# Fitting a nanobody to a HigA antidote

The surface this nanobody covers combines helices and loops, with hydrophobic side chains lying among polar and charged ones. It belongs to an addiction module HigA family antidote from Pseudomonadota. Every structure and outcome here is computed, and nothing has been measured.

Target sequence: MSNSLIIKTITEDTTMMHSYPHPGEILKETVFTPLHLSVTDAAERLSMSRVALSRVLNGKAGISPDLALRLEKAGVSTARFWINLQANYDLWLARQHEQPSVRPLQATAA

Starting nanobody: QLQLVESGGGLVQAGGSMRLSCAASGTISSYLMGWHRQAPGKQRELVARIYGGIPDYDDSVKGRFTISRDNTKNTVYLQMNSLKVEDTAVYYCAALNLLTAEDLNPFDYWGQGTQVTVSS

Backbone model:
Amino acid sequence: MSNSLIIKTITEDTTMMHSYPHPGEILKETVFTPLHLSVTDAAERLSMSRVALSRVLNGKAGISPDLALRLEKAGVSTARFWINLQANYDLWLARQHEQPSVRPLQATAA
Amino acid sequence: QLQLVESGGGLVQAGGSMRLSCAASGTISSYLMGWHRQAPGKQRELVARIYGGIPDYDDSVKGRFTISRDNTKNTVYLQMNSLKVEDTAVYYCAALNLLTAEDLNPFDYWGQGTQVTVSS
């Protein structure tokens, strides 16, 4: 099972998604809404300001490594999961625009 | 232990429509839900997924398929319109609990599948 998912058809970034939801929006829709969490109460439990948390949940700020660790301590998945979700979004976003010309950093066979 | 049971598959002519259902044995509100398909001789591929209420689709089905969920019935749907012969496959419902997940994949729970056959 696990070996087939590593094959050329990369499941995460290249074949699956035309759009990628913001990680904070995913956190809101999959954790906050189902558990009926208030932003004020959750911010207190996560030791962060209400404004900072609100920005994340509204897609105006990313999930920082600090927040990812606090979500793990709070029993919501792992820090690795949230960090990977954010990294996948950042990479997807970067792929939406053209990159400048880049020369190799390693010599290749001519 | 979440159990998933697909239904709604069958024979349909090209250009037709079909709706698949996936009944879950428990609460799915914090789950990433997905529909995958596997055509004969091919690898299983993700067709559509839904994070809470946010859908996302493979390019091959965008505009033709719609994933939706009803958390009060613990059920996920795949509405398939404008079906093509190449949509013929066994369709699987899958789930990943986002409150406990350590990785984005693979999905943790799978149904047994429902056959969709599109004739020309």

Numbering is sequential along each chain. Each design is compared with the parent, the best design so far, and its substitutions carry forward only if it ranks higher.

## Across the binding loops

Q: What do L32A in CDR1, D58S in CDR2 and L104P in CDR3 do together?

A: The design ranks far higher and becomes the parent. The start has no reliable placement, whereas binder Pro104 now rests against target Phe81, Asn84 and Leu85. Binder Ser58 grazes target residues 15–18, and binder Ala32 makes no consistent contact. Proline may stiffen CDR3 against a largely hydrophobic patch, but the credit cannot be divided.

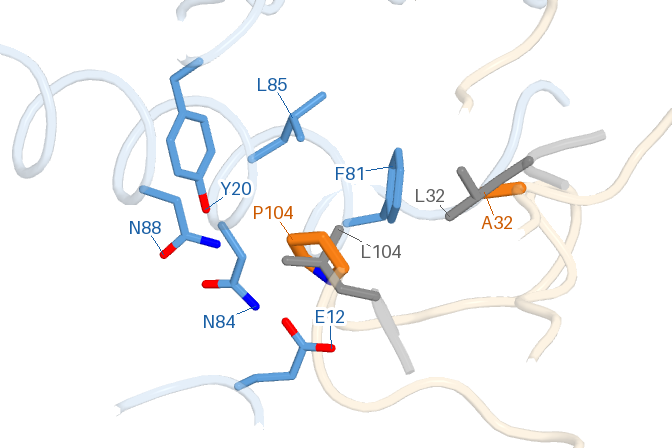
L104P and L32A with target Phe81, Asn84 and Leu85, showing old side chains in gray, new ones in orange and target residues in blue. Each close-up shows one of several predicted models, with close polar atoms joined by dashes; the text counts only contacts that most of the models share.

Q: How does S58D fare with D103N in CDR3?

A: It ranks lower. Binder Asp58 gains a hydrogen bond to target Thr15, while binder Asn103 keeps the bond to target Asn84 but loses the packing. The nanobody shifts and gives up bonds to target His18 and Ser19, which may outweigh the gain.

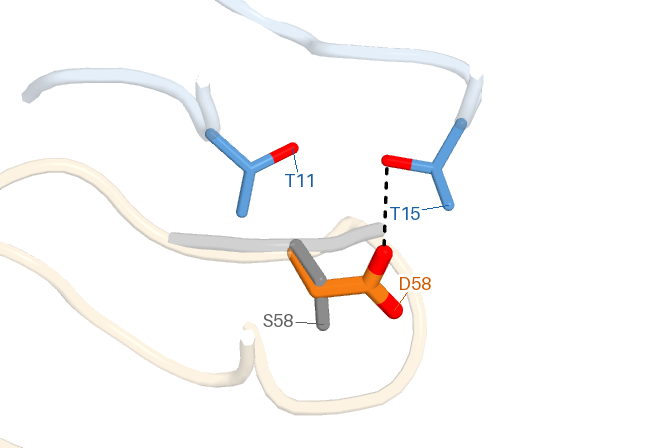
S58D with target Thr11 and Thr15, the old binder overlaid on the new pose.

## CDR2 and its surroundings

Q: What follows from Y51F and D56E, both in CDR2?

A: The pair ranks lower. Binder Phe51 keeps tyrosine's contact with target Ile26 and adds target Phe81, but the longer binder Glu56 loses aspartate's hydrogen bond to target Ser19. Binder Asp59 also releases the backbone of target His18. Either substitution could be responsible.

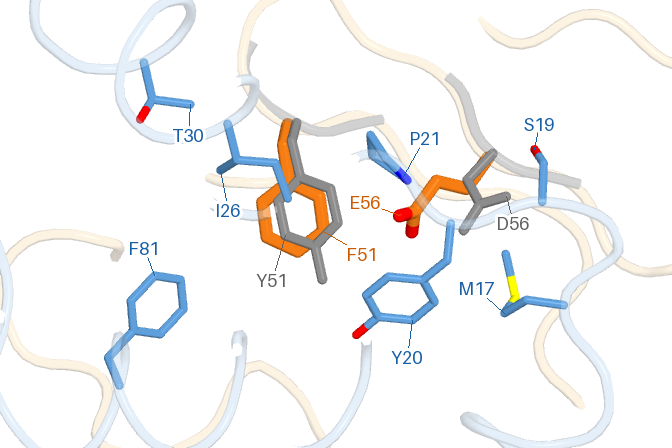
D56E and Y51F with target Met17, Ser19, Pro21, Ile26 and Phe81.

Q: And Y51V alone?

A: This design ranks far lower, with no dependable pose. Valine is probably too short to replace the ring against target Ile26.

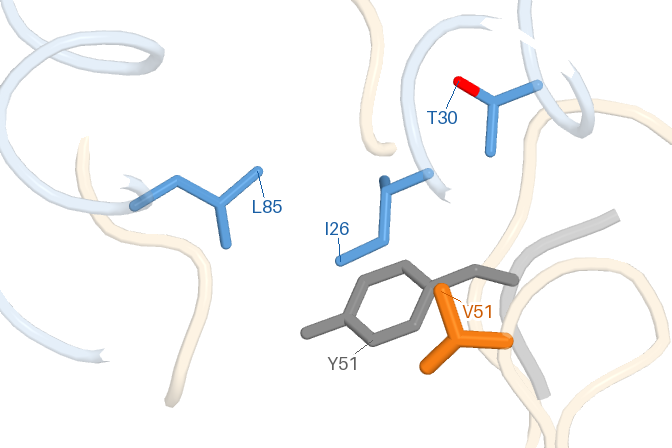
Y51V with target Ile26, Thr30 and Leu85.

Q: What if R49Y in CDR2 joins L98W and D103T in CDR3?

A: The ranking falls far lower, and the placement becomes uncertain. In the parent, binder Arg49 lies against target Met17 and Tyr20, binder Leu98 against target Thr30 and Phe81, and binder Asp103 bonds to target Asn84. Tryptophan may crowd leucine's space, though its effect is not isolated.

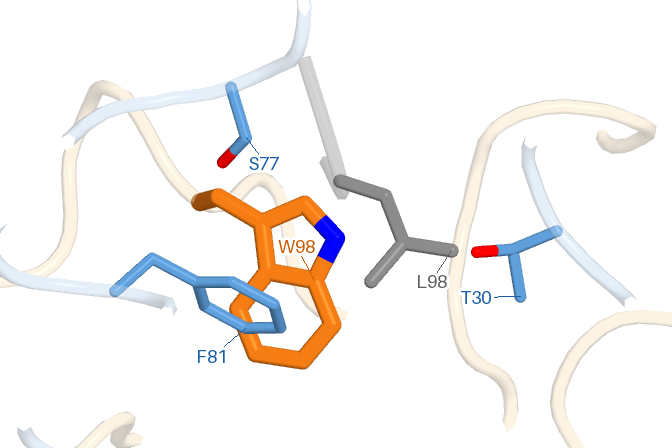
L98W with target Thr30, Ser77 and Phe81, the variant overlaid on the parent's pose.

Q: How do Y51L and S58D compare with the parent?

A: They rank far lower, without a convincing pose. Leucine is hydrophobic but may not reproduce a flat ring's fit against target Ile26, and S58D may add to the cost.

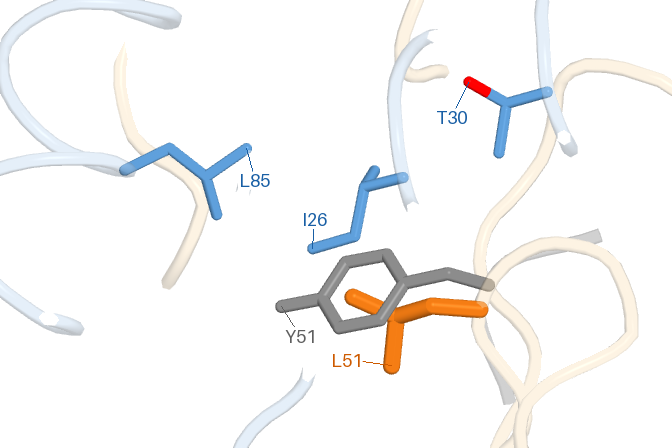
Y51L with target Ile26, Thr30 and Leu85.

## Along CDR3

Q: What does N105L do?

A: It ranks lower. The side chain trades target Glu12 for target Asn88, and binder Asp59 loses its bond to the backbone of target His18. Leucine may suit these polar neighbours less well than asparagine.

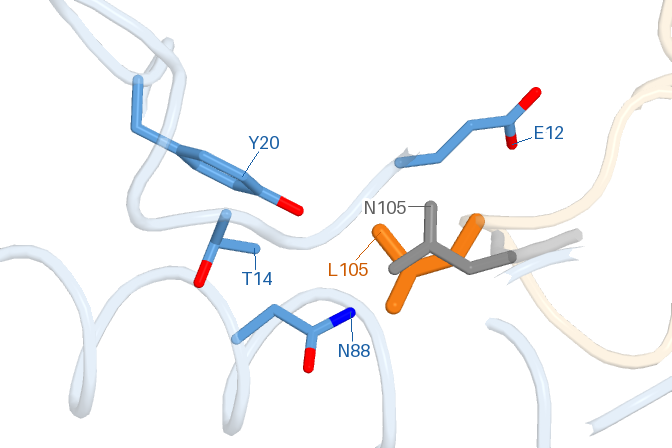
N105L with target Glu12 and Asn88.

Q: What does L99N do?

A: The design ranks higher and becomes the parent. Old and new residues both just brush target Ser77, and binder Asp56 loses its bond to target Ser19, so the contacts do not explain the gain. A polar side chain may simply suit this edge.

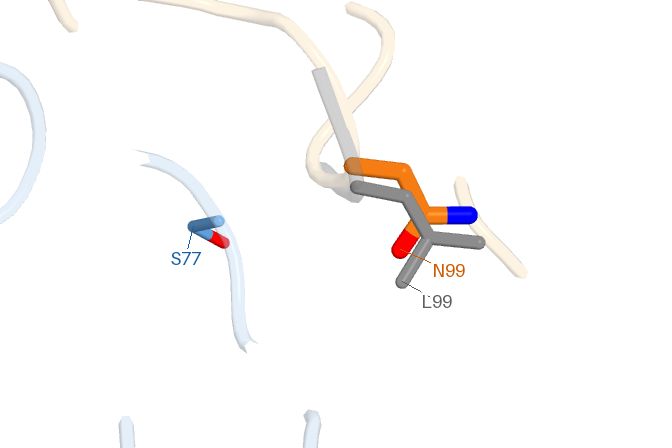
L99N with target Ser77.

Q: And T100N, one position along?

A: This one ranks far lower and cannot be placed reliably. Binder Thr100 only grazes target Thr78, so contacts offer little explanation. Its branched side chain might help shape the loop.

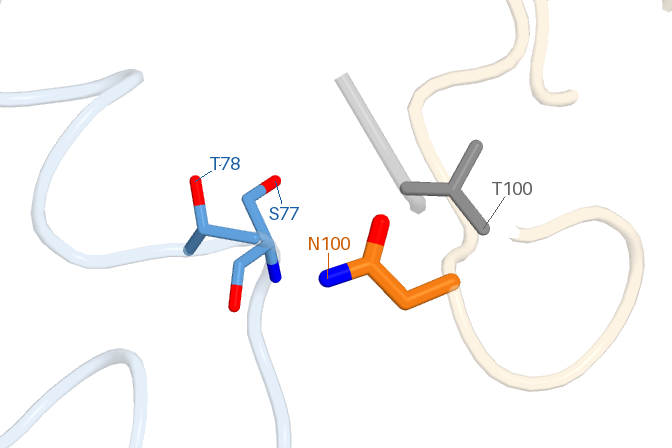
T100N with target Ser77 and Thr78, the variant overlaid on the parent's pose.

## The CDR2 face

Q: Where does I54N rank?

A: Far lower, with no settled pose. Binder Ile54 lies against target Pro21, Glu25 and Glu29. It probably covers the proline ring and the glutamates' carbon stems, a job poorly suited to a polar amide.

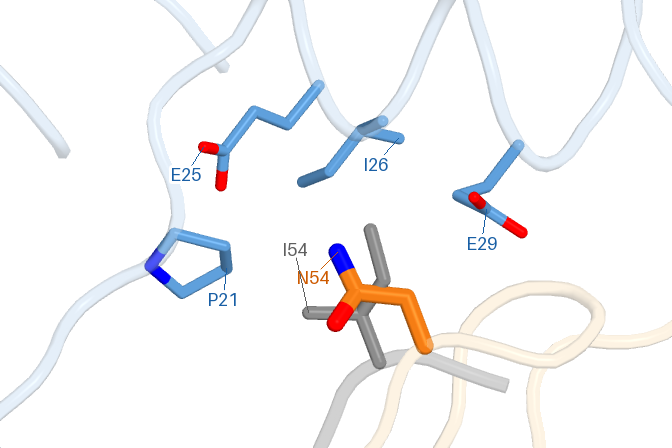
I54N with target Pro21, Glu25 and Glu29.

Q: What happens with S58D by itself?

A: The design ranks lower. Serine's light touch on target residues 15–18 disappears and the nanobody shifts. Binder Ile54 gains target Ile26, but binder Leu46, in the framework, loses target Thr15 and Met17, and binder Arg49 loses target Tyr20. A small neutral residue seems easier to accommodate here than a carboxylate.

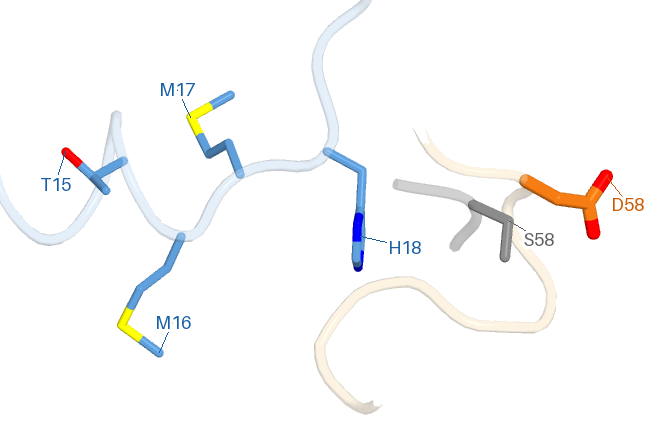
S58D with target Thr15, Met16, Met17 and His18.

## The C-terminal side of CDR3

Q: How do P106A, F107N and D108E fare?

A: Together they rank lower. Of the original binder residues, only Pro106 even grazes the target, at Thr11. In the shifted pose, binder Ala106 brushes target Thr78 and binder Glu108 meets target Thr9, while bonds to target His18 and Ser77 are lost. The original stretch may support the loop's shape.

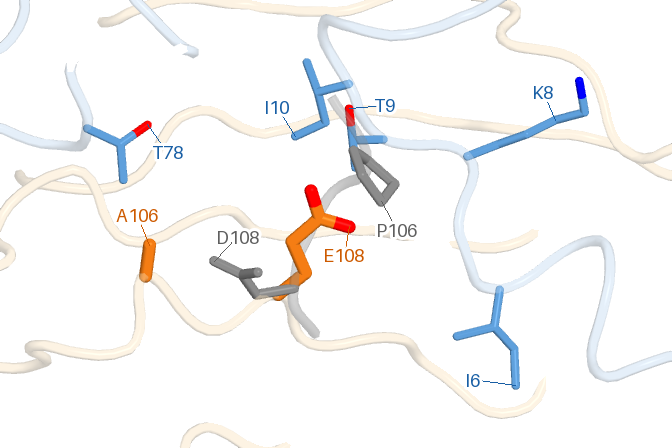
D108E and P106A with target Thr9 and Thr78, the old binder overlaid on the new pose.

Q: What about D103T, P104I and N105H?

A: The trio ranks far lower. Binder Ile104 reaches target Tyr20 and Asn88, and binder His105 adds target Asp13. However, target Asn84 loses both its hydrogen bond from binder position 103 and its packing with position 104. That bond or proline's rigidity may matter more than wider contact.

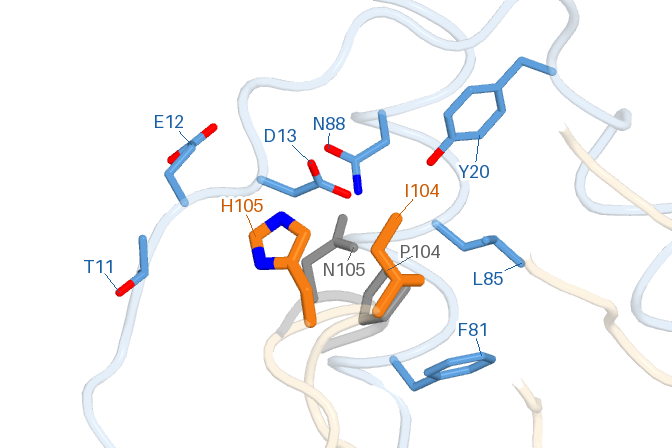
P104I and N105H with target Glu12, Asp13, Tyr20, Phe81, Leu85 and Asn88.

## CDR2 against the target's loop and helix

Q: What comes of combining Y51F, D56E and S58D?

A: The combination ranks far lower, and its placement is unreliable. In the parent these positions meet target Ile26, Met17 and Pro21. The costs seen earlier may accumulate.

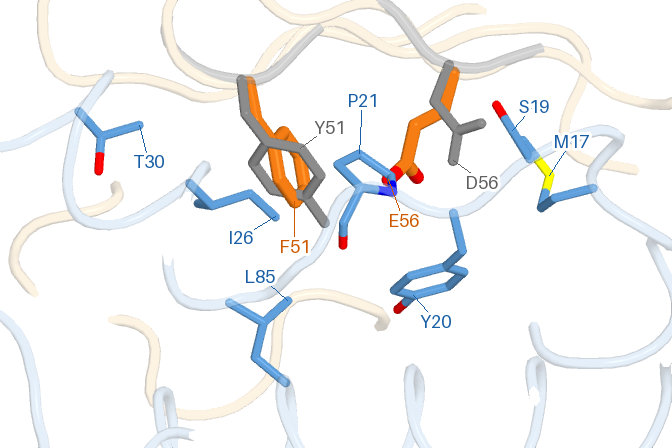
D56E and Y51F with target Met17, Pro21 and Ile26, the variant overlaid on the parent's pose.

Q: And Y51F and S58D with N99L?

A: This also ranks far lower. Binder Phe51 still meets target Ile26, and binder Leu99 gains a backbone bond with target Ser77. But binder Asp58 makes no lasting contact, and bonds to target Thr15 and Met16 vanish, suggesting a poorer fit along that loop.

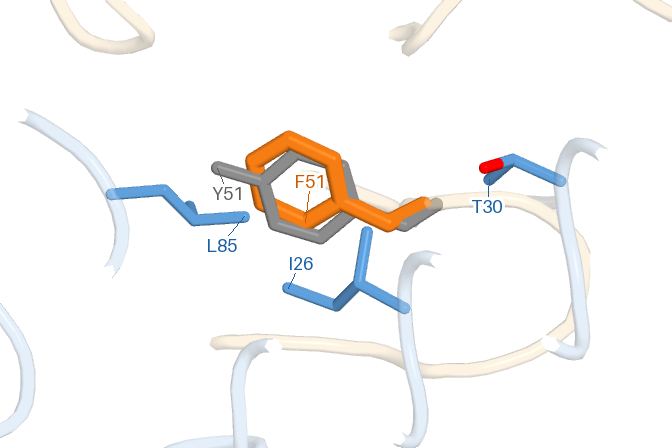
Y51F with target Ile26, Thr30 and Leu85.

Q: How does Y51Q compare?

A: It ranks far lower, with no trustworthy pose. A flexible polar chain apparently cannot stand in for the ring against target Ile26.

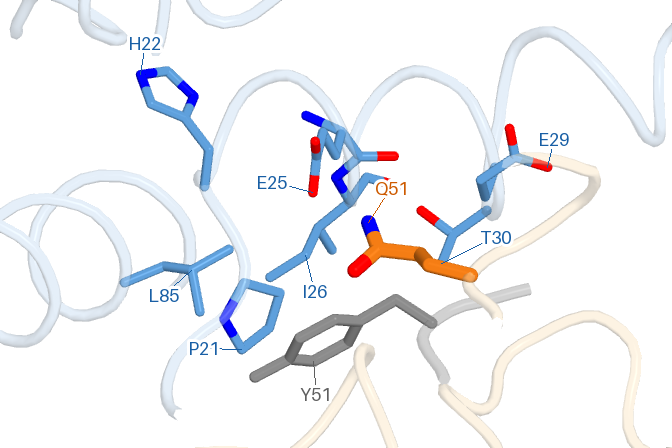
Y51Q with target Pro21, Ile26, Glu29 and Thr30.

Q: What do G53R and D56N do?

A: The design ranks higher, and both are kept. Where glycine only grazes target Glu29, binder Arg53 adds packing, a salt bridge and a backbone hydrogen bond. Binder Asn56 stays against target Met17 and Pro21 and bonds to the backbone of target Ser19. These gains plausibly outweigh contacts lost at target Thr15, Tyr20 and the His18 backbone, though neither substitution is tested alone.

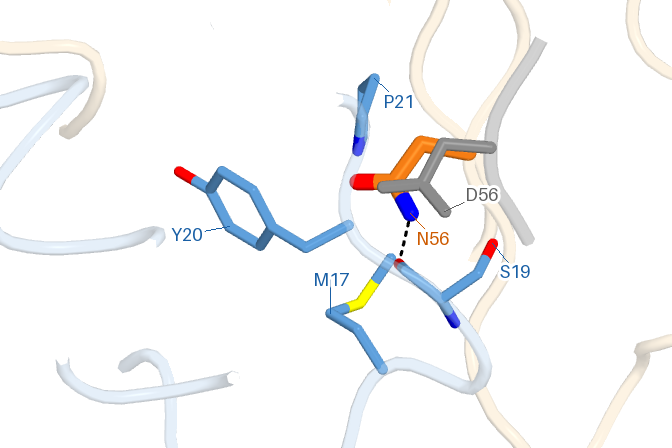
D56N with target Met17, Ser19, Tyr20 and Pro21.

## The whole interface

This last design is the best overall. It carries L32A, G53R, D56N, D58S, L99N and L104P, ranks far higher than the start and has a confidently predicted interface.

Final nanobody: QLQLVESGGGLVQAGGSMRLSCAASGTISSYAMGWHRQAPGKQRELVARIYGRIPNYSDSVKGRFTISRDNTKNTVYLQMNSLKVEDTAVYYCAALNLNTAEDPNPFDYWGQGTQVTVSS

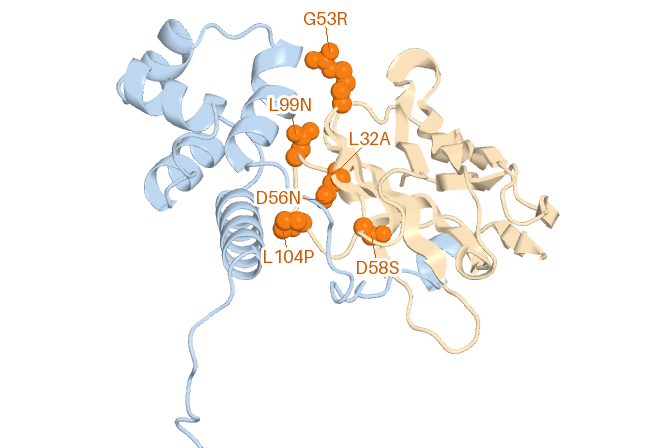
The final complex, with the target pale blue, the binder pale orange and side chains that differ from the start as orange spheres.

In CDR2, the predictions favor tyrosine at 51 against target Ile26, hydrophobic isoleucine at 54 over target Pro21, and small, neutral serine at 58. As a pair, they favor arginine at 53 facing target Glu29 and asparagine at 56 beside target Ser19. Binder Tyr57 and Asp59 secure the target's loop through backbone bonds to its His18 and Met16.

In CDR3, they favor binder Leu98, Ala101 and Pro104 gathered around target Phe81, with binder Glu102 bonding through its backbone and binder Asp103 bonding to target Asn84. Polar residues suit the flanks: asparagine at binder positions 99 and 105, and threonine at 100.

The predictions disfavor replacing binder Tyr51, putting asparagine at 54 or 100, and returning aspartate to 58. They also disfavor the triple substitutions tried across binder positions 103–108, even though these create new contacts.